Q: The target is succinate dehydrogenase assembly factor 2 from a Caulobacter species, possibly just one domain: MPNEDTTVPDPAAPDQAAHEAHLRKVCFRASHRGFLEADLILGPFAREYVGAMSPADLAEFERLLDEPDQDLYGWIVGIKPTPEAFDTPMLARIQEFRFQAHAARTRVE

The starting binder is an antibody Fv: VH: QVQLQESGPGLVKPSETLSLTCTVSGYPIGEDSILNWIRQPFGKGLEWMGYILLDGRTGFNPSLKNRVTISRDTSKNQFSLKLSSVTAADTAVYYCARTIVLEVPTYWGQGTTVTVSS VL: DIQMTQSPSSLSASVGDRVTITCRASQDISIFLNWYQQKPGKAPKLLIYYANRLQSGVPSRFSGSGSGTDYTFTISSLQPEDIATYFCQQFYGNQYTFGGGTKLEIK

Predicted starting complex, target first:
């Protein structure tokens, strides 16, 4: 029985601290964009989900965070058409997060 | 339902500090809230004074020349306004307002009149 | 800072008239604009958001249009209960600038 490739350095152990620092930085970026309406959607989304994102999903999330705040906000809430380059599963997740939170609050009222 | 209520002294002497508190009921102040103070001099337009977020971040109207402080006390579901060095020009109705970012409507208090006079 | 120039400052019209109020922003605000109604002694009430979307419970005679720097608020057939002051308000930046207001009276 292989002793566990745990004797191979766990690729997460030395990278775990660096990875977690990176995720904290992404969450900070998502929360501190300077346009409050976007910050208060993207911040909570990032805090809930970035820890479980694959590298590809994280890269796509970071690509969205590079876009101007008012455009990203407009795509998320559906007041601006989404360009094809950003019509992605990641954006759809953020839109769904916003709808689910809104629907839950409406039902409680 | 969300409700906001302003409270504080209705009369403040010139050069002193105006201090008001907004009590929020119905829905606790959460990280989805933008908490605002707006004022309206009699017969005039609305002037946004500033905001505070749950995490303590603030922003202020530059025209108020750093006279404004906004703070919050989440355990009491309250946020507060201080306006220093007041003059007669600061006589107005003062409103607190709350935007819940994932909702469209902004909720307003009923307003409280503050008169600056000797 | 984004300044909002609202006109006219006052307006007198008859019941049934079409009423038009305008706001011009000092820069492009990309439809991030609200319209409020304020009756005497009351807090402002949101009527229109994102320039042209009607708030729930607001009568369909109220409407908004515009984009970029120029925005219009319309009452299609003025009713007696529409006596109020109307304000535009931008939220494109982190400073929520209001227009100067339009006091609407019935002849």
């Amino acid at each position: 029985m292989p002793n566990e490739d745990t004797t191979v350095p766990d690729p997460a152990a030395p990278d775990q601290a660096a990875h977690e620092a990176h995720l904290r930085k992404v969450c900070f970026r998502a929360s501190h964009r300077g346009f409050l309406e976007a910050d208060l959607i993207l911040g909570p989304f990032a805090r809930e989900y970035v820890g479980a994102m694959s590298p590809a999903d994280l890269a796509e999330f970071e690509r969205l965070l590079d876009e101007p705040d008012q455009d990203l906000y407009g795509w998320i809430v559906g007041i601006k058409p989404t360009p094809e380059a950003f019509d992605t599963p990641m954006l759809a997740r953020i839109q769904e997060f916003r709808f689910q939170a809104h629907a839950a609050r409406t039902r409680v009222e | 339902q969300v409700q906001l209520q302003e409270s504080g002294p209705g009369l403040v002497k010139p050069s002193e500090t105006l201090s008001l508190t907004c009590t929020v009921s119905g829905y606790p102040i959460g990280e989805d809230s933008i908490l605002n103070w707006i004022r309206q001099p009699f017969g005039k337009g609305l002037e946004w004074m500033g905001y505070i977020l749950l995490d303590g971040r603030t922003g202020f109207n530059p025209s108020l020349k750093n006279r404004v402080t906004i703070s919050r006390d989440t355990s009491k579901n309250q946020f507060s306004l201080k306006l220093s060095s007041v003059t007669a020009a600061d006589t107005a109705v003062y409103y607190c307002a709350r935007t819940i970012v994932l909702e469209v409507p902004t909720y307003w208090g009923q307003g409280t009149t503050v008169t600056v006079s000797s | 800072d984004i300044q909002m120039t609202q006109s006219p400052s006052s307006l007198s019209a008859s019941v049934g008239d079409r009423v038009t109020i305008t706001c011009r922003a000092s820069q492009d605000i990309s439809i991030f604009l609200n319209w409020y109604q304020q009756k005497p002694g009351k807090a402002p009430k949101l009527l229109i958001y994102y320039a042209n979307r009607l708030q729930s419970g607001v009568p369909s005679r109220f409407s908004g249009s515009g984009s970029g720097t120029d925005y219009t608020f319309t009452i299609s057939s003025l009713q007696p209960e529409d006596i109020a002051t109307y304000f535009c308000q931008q939220f494109y930046g982190n400073q929520y600038t209001f227009g100067g207001g339009t006091k609407l009276e019935i002849k």

How does it sit?

A: All structures and binding outcomes here come from computation, not measurement. Numbering is sequential along each chain, and residues without a VH or VL label belong to the target.

VH covers the hydrophobic Leu36, Leu40 and Ile41, with salt bridges to Asp39, Arg47 and Arg105. VL lays aromatic side chains against Phe35, Tyr73 and Ile79 and hydrogen-bonds to Glu37.

Q: What happens with VH p.Asp32Lys, VH p.Leu53Ile and VL p.Arg53Gly?

A: The variant ranks about level, so the starting design remains the template, the best so far. VH Lys32 loses the aspartate's salt bridge to Arg105, while VH Ile53 keeps Leu36 and adds Leu40. VL Gly53 gives up only glancing contact with Gly78 and Ile79. Gains and losses may cancel.

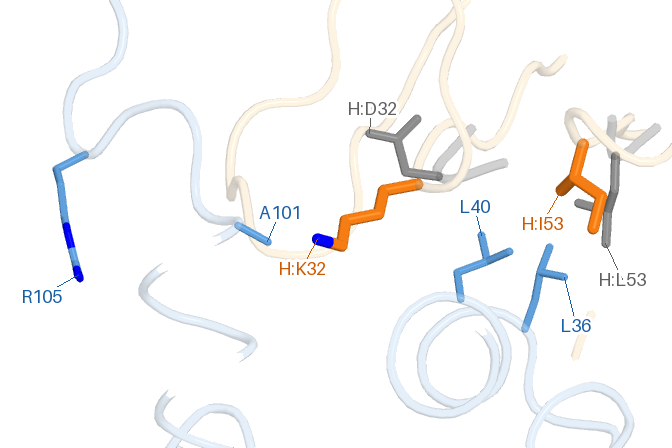
VH p.Leu53Ile and p.Asp32Lys, with old side chains gray, new ones orange, and target Leu36, Leu40, Ala101 and Arg105 blue. Each close-up shows one of several predicted models, with close polar atoms joined by dashes; the text follows the consensus of the predictions, so the two can differ.

Q: What about VH p.Val104Asp, VH p.Pro105Val and VL p.Tyr92Asp?

A: These swaps are expected to enhance affinity, and all enter the template. Two previously idle CDR-H3 positions engage: VH Asp104 forms a salt bridge with Arg98 and rests against His102, while VH Val105 meets Arg105. An acid plausibly suits this basic stretch, though no swap is isolated.

VL Asp92 loses the tyrosine's packing and backbone hydrogen bond with Gln70. Elsewhere, hydrogen bonds to His102 and Lys80 disappear, while VL Arg53 and VL Gly93 bond to the backbones of Val77 and Leu36, respectively. VL Arg53 also nears the like-charged Arg98.

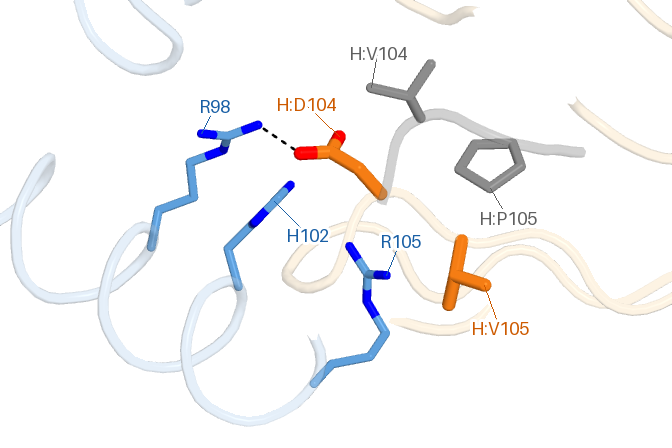
VH p.Val104Asp and p.Pro105Val beside target Arg98, His102 and Arg105.

Q: And VL p.Gly93Ala with VL p.Tyr96Phe?

A: That pair ranks worse than the template. VL Ala93 loses the backbone bond to Leu36. VL Phe96, lacking a hydroxyl, trades the hydrogen bond to Glu37 for packing against Leu36. New hydrogen bonds from VL Asp92 and VL Asn94 apparently fail to compensate.

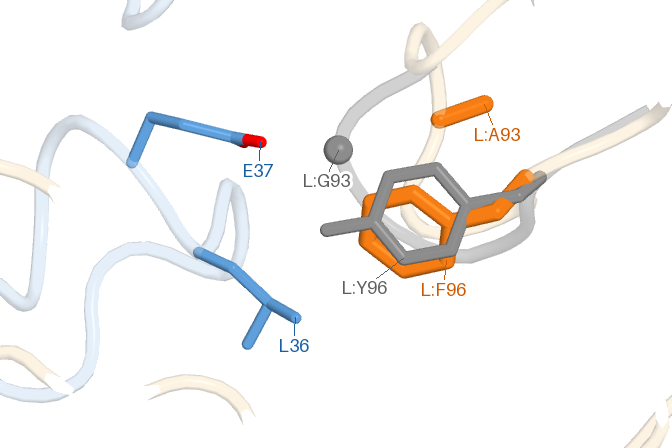
VL p.Gly93Ala and p.Tyr96Phe near target Leu36 and Glu37, with the old binder overlaid on the new pose.

Q: How do VH p.Arg57Leu and VL p.Phe32Val fare?

A: The calculation strongly disfavors them. The variant cannot be placed reliably, so only the old contacts offer clues. VH Arg57 pairs with Asp39, lies against His32 and hydrogen-bonds to the Ser31 backbone; leucine cannot supply those polar interactions. Valine is probably too short to replace VL Phe32 against Phe35, Gln70, Tyr73 and Ile79.

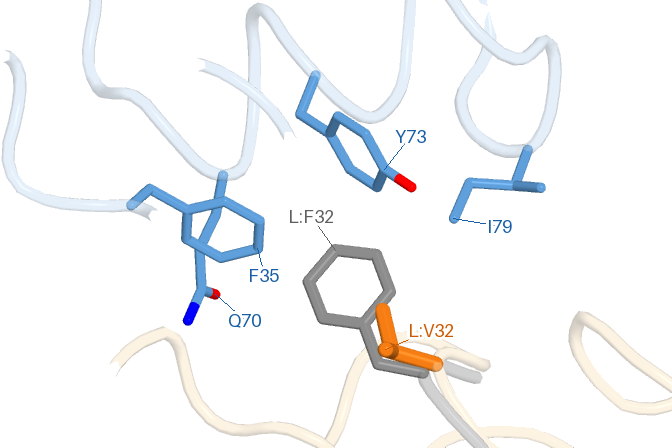
VL p.Phe32Val overlaid on the template's pose, with target Phe35, Gln70, Tyr73 and Ile79.

Q: What of VH p.Asp104Ile plus VL p.Phe91His?

A: This is expected to be a much weaker binder, and its position on the target is uncertain. Isoleucine cannot keep the salt bridge to Arg98, and the more polar histidine may poorly replace VL Phe91 against Glu37 and Tyr73.

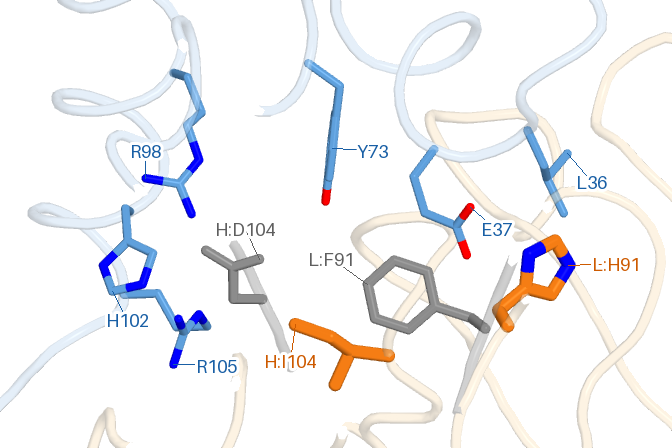
VL p.Phe91His and VH p.Asp104Ile overlaid on the template's pose, near target Glu37, Tyr73, Arg98 and His102.

Q: And VL p.Ser30Tyr with VL p.Phe32Met?

A: The variant is superior by the score and becomes the template. VL Tyr30 rests against Gln70, which serine only brushes. VL Met32 keeps Phe35 and Tyr73 but releases Gln70 and Ile79. The two may share the work, with the ring covering Gln70 and flexible methionine fitting the target's aromatics.

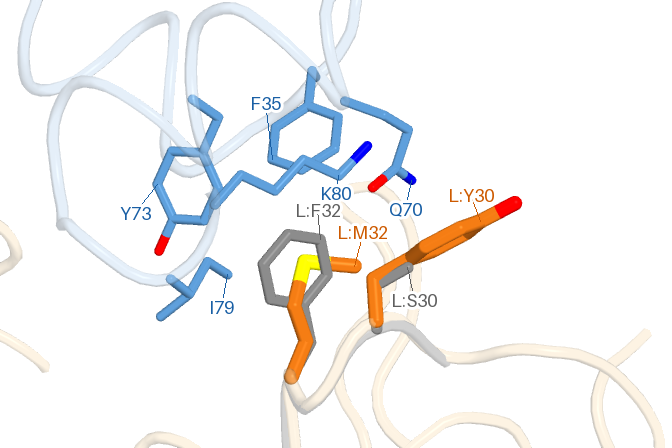
VL p.Phe32Met and p.Ser30Tyr with target Phe35, Gln70, Tyr73, Ile79 and Lys80.

Q: What comes of VH p.Ile34Leu, VL p.Phe91Tyr and VL p.Tyr96Phe?

A: They rank far worse. VH Leu34 retains Leu36 but loses Glu37 and Leu40, suggesting that side-chain branching matters. VL Tyr91 keeps Glu37 but leaves Tyr73, and VL Phe96 again exchanges the Glu37 hydrogen bond for contact with Leu36.

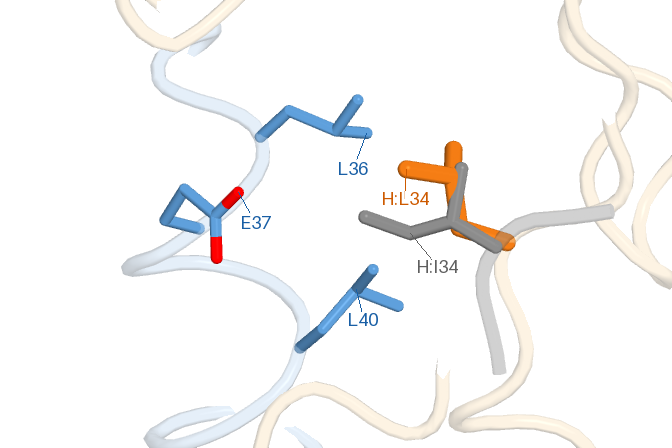
VH p.Ile34Leu beside target Leu36, Glu37 and Leu40.

Q: How about VH p.Ser33Arg, VH p.Arg57Pro and VL p.Phe91Arg?

A: Together they are expected to reduce affinity sharply. VH Pro57 abandons Ser31, His32 and Asp39, and VH Arg33 lacks even serine's faint contact with Leu40. VL Arg91 replaces packing against Glu37 and Tyr73 with a salt bridge to Glu37, seemingly too little in return.

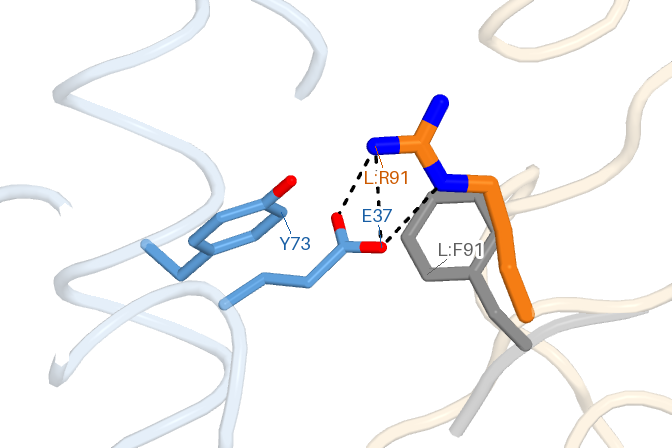
VL p.Phe91Arg with target Glu37 and Tyr73.

Q: And VH p.Glu31Ile, VH p.Asp104Ser and VL p.Phe91Arg?

A: By the score, this variant is far inferior. VH Ile31 keeps Pro44 but loses the Arg47 salt bridge. VH Ser104 leaves His102 and holds Arg98 by a hydrogen bond alone. VL Arg91 pairs with Glu37 but loses Tyr73, and VL Tyr96 stops bonding to Glu37. Removing acids that face arginines is probably costly.

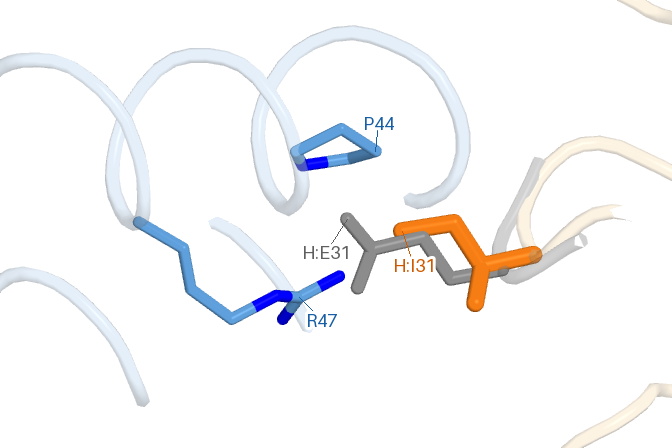
VH p.Glu31Ile near target Pro44 and Arg47.

Q: What do VL p.Arg53Asn and VL p.Asp92Asn do?

A: They are heavily disfavored by the calculation. VL Asn53 merely grazes Ile79, apparently too short for arginine's hydrogen bonds to the Val77 and Gly78 backbone. VL Asn92 gains a hydrogen bond to Gln70, whereas the aspartate only skims Phe35, but VL Phe91 slips off Tyr73.

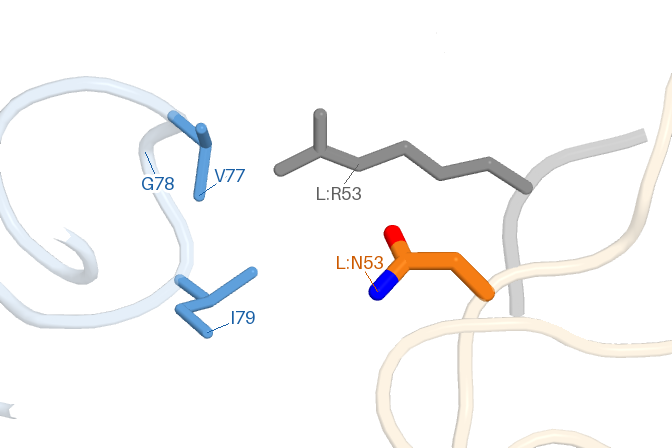
VL p.Arg53Asn beside target Val77, Gly78 and Ile79.

Q: What about VH p.Arg57Asn with VH p.Leu102Asp?

A: A much weaker binder is expected. VH Asn57 keeps none of arginine's contacts. VH Asp102 stays against Arg98 and pairs with Arg105, but leaves Ile41 and Phe97, while VH Asp104 loses His102. Despite the basic neighbors, VH position 102 seems to need a hydrophobic side chain.

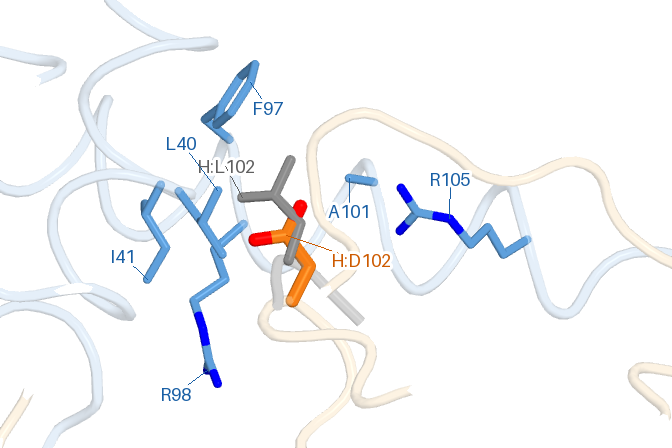
VH p.Leu102Asp among target Ile41, Phe97, Arg98 and Arg105.

Q: And VH p.Asp55Arg, VH p.Tyr107Arg and VL p.Phe91Tyr?

A: The variant ranks far worse, with no dependable structure to show why. In the template, VH Asp55 just brushes His32, and VH Tyr107 skims Arg105 and Glu109. Added positive charge might repel the target's arginines, or the new hydroxyl might crowd Glu37 and Tyr73.

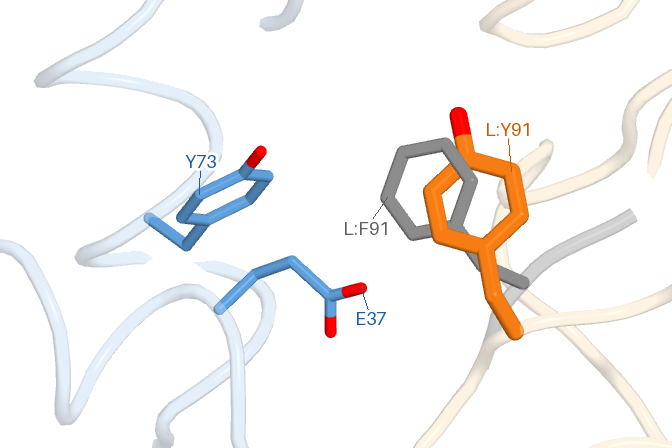
VL p.Phe91Tyr overlaid on the template's pose, with target Glu37 and Tyr73.

Q: How do VH p.Ser33Gly, VH p.Arg57Lys and VH p.Leu102Ile compare?

A: They are far inferior by the score. VH Lys57 keeps the charge yet only grazes Gly34 and Asp39, suggesting that the contacts here depend on arginine's flat, multi-donor guanidinium group. VH Ile102 trades Ile41 for Ala101. VH Gly33, like serine, hardly reaches Leu40.

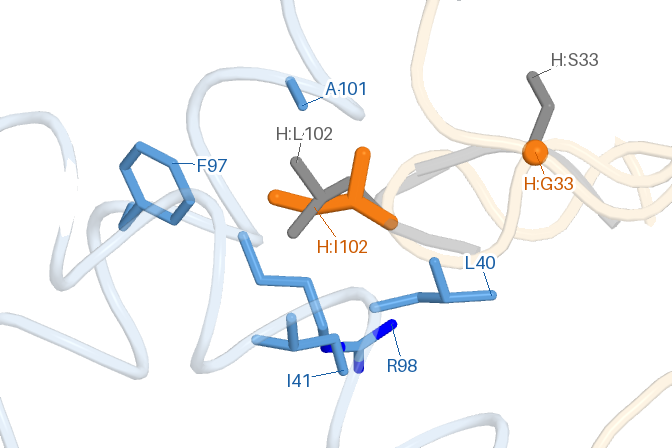
VH p.Leu102Ile and p.Ser33Gly with target Leu40, Ile41, Phe97, Arg98 and Ala101.

Q: What happens with VH p.Val101Tyr and VH p.Tyr107Arg?

A: These swaps are expected to reduce affinity greatly. VH Val101 nestles among Glu37, Leu40 and Ile41, whereas tyrosine keeps only Ile41. Its bulk may displace VH Leu102, which loses Ile41 and Phe97. VH Arg107 only skims Glu109, and new contacts with Arg105 elsewhere do not rescue the variant.

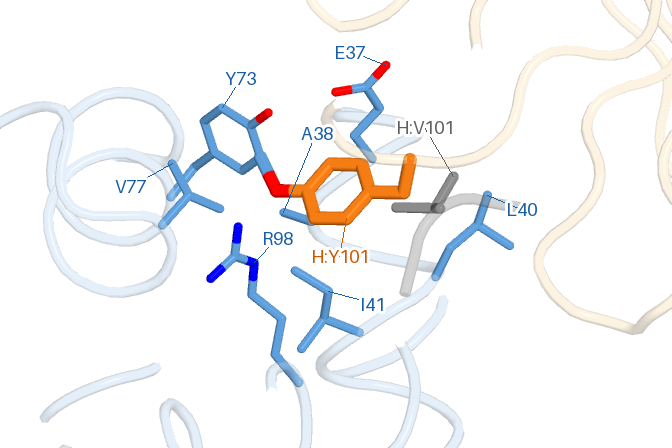
VH p.Val101Tyr among target Glu37, Leu40, Ile41 and Tyr73.

Q: And VH p.Asp104Gln with VL p.Tyr50Phe?

A: The calculation strongly disfavors the pair. Neutral VH Gln104 loses Arg98 and His102. VL Phe50 loses both the hydrogen bond to Tyr73 and the packing against Tyr73, Val77 and Ile79. The bond from VL Tyr96 to Glu37 also goes, suggesting a broader shift.

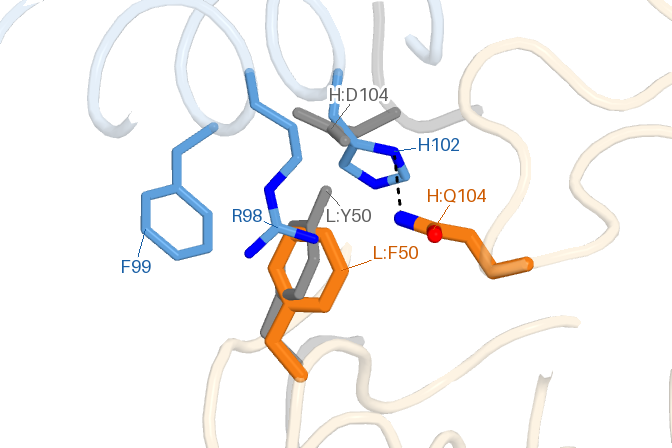
VL p.Tyr50Phe and VH p.Asp104Gln with target Arg98, Phe99 and His102, the old binder overlaid on the new pose.

Q: Which design ranks best overall?

A: The one carrying VH p.Val104Asp, VH p.Pro105Val, VL p.Tyr92Asp, VL p.Ser30Tyr and VL p.Phe32Met. It ranks far better than the start, with moderate confidence in its predicted interface.

Its sequence is: VH: QVQLQESGPGLVKPSETLSLTCTVSGYPIGEDSILNWIRQPFGKGLEWMGYILLDGRTGFNPSLKNRVTISRDTSKNQFSLKLSSVTAADTAVYYCARTIVLEDVTYWGQGTTVTVSS VL: DIQMTQSPSSLSASVGDRVTITCRASQDIYIMLNWYQQKPGKAPKLLIYYANRLQSGVPSRFSGSGSGTDYTFTISSLQPEDIATYFCQQFDGNQYTFGGGTKLEIK

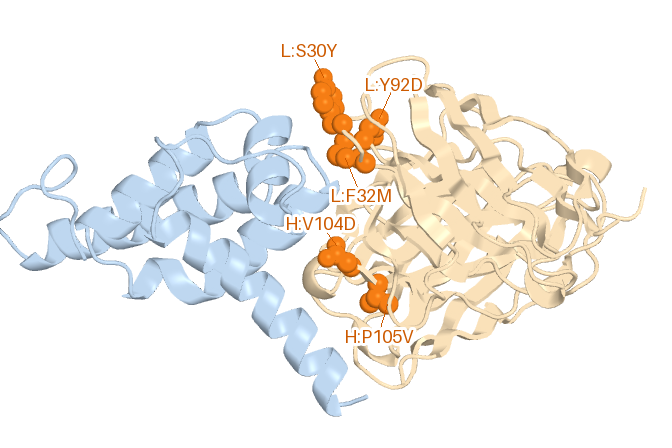
The whole final complex, with the target pale blue, the binder pale orange and side chains that differ from the start as orange spheres.

Q: What does this target want from a binder?

A: Because the swaps come in groups, individual preferences are inferences. The predictions favor a closely fitted aliphatic center, with VH Ile34, VH Val101 and VH Leu102 covering Leu36, Leu40, Ile41 and Phe97. Around it, they favor acids at VH positions 31 and 104 facing Arg47 and Arg98, VH Val105 against Arg105, and VH Arg57 facing Asp39.

On the other chain, they favor packing from VL Tyr30, VL Met32 and VL Phe91, hydroxyls on VL Tyr50 and VL Tyr96 for Tyr73 and Glu37, and bonds to the target's backbone from VL Arg53 and VL Gly93.

They disfavor adding bulk or charge to the center, changing its branching, neutralizing those acids, removing those hydroxyls or replacing either arginine, even when a new salt bridge appears elsewhere.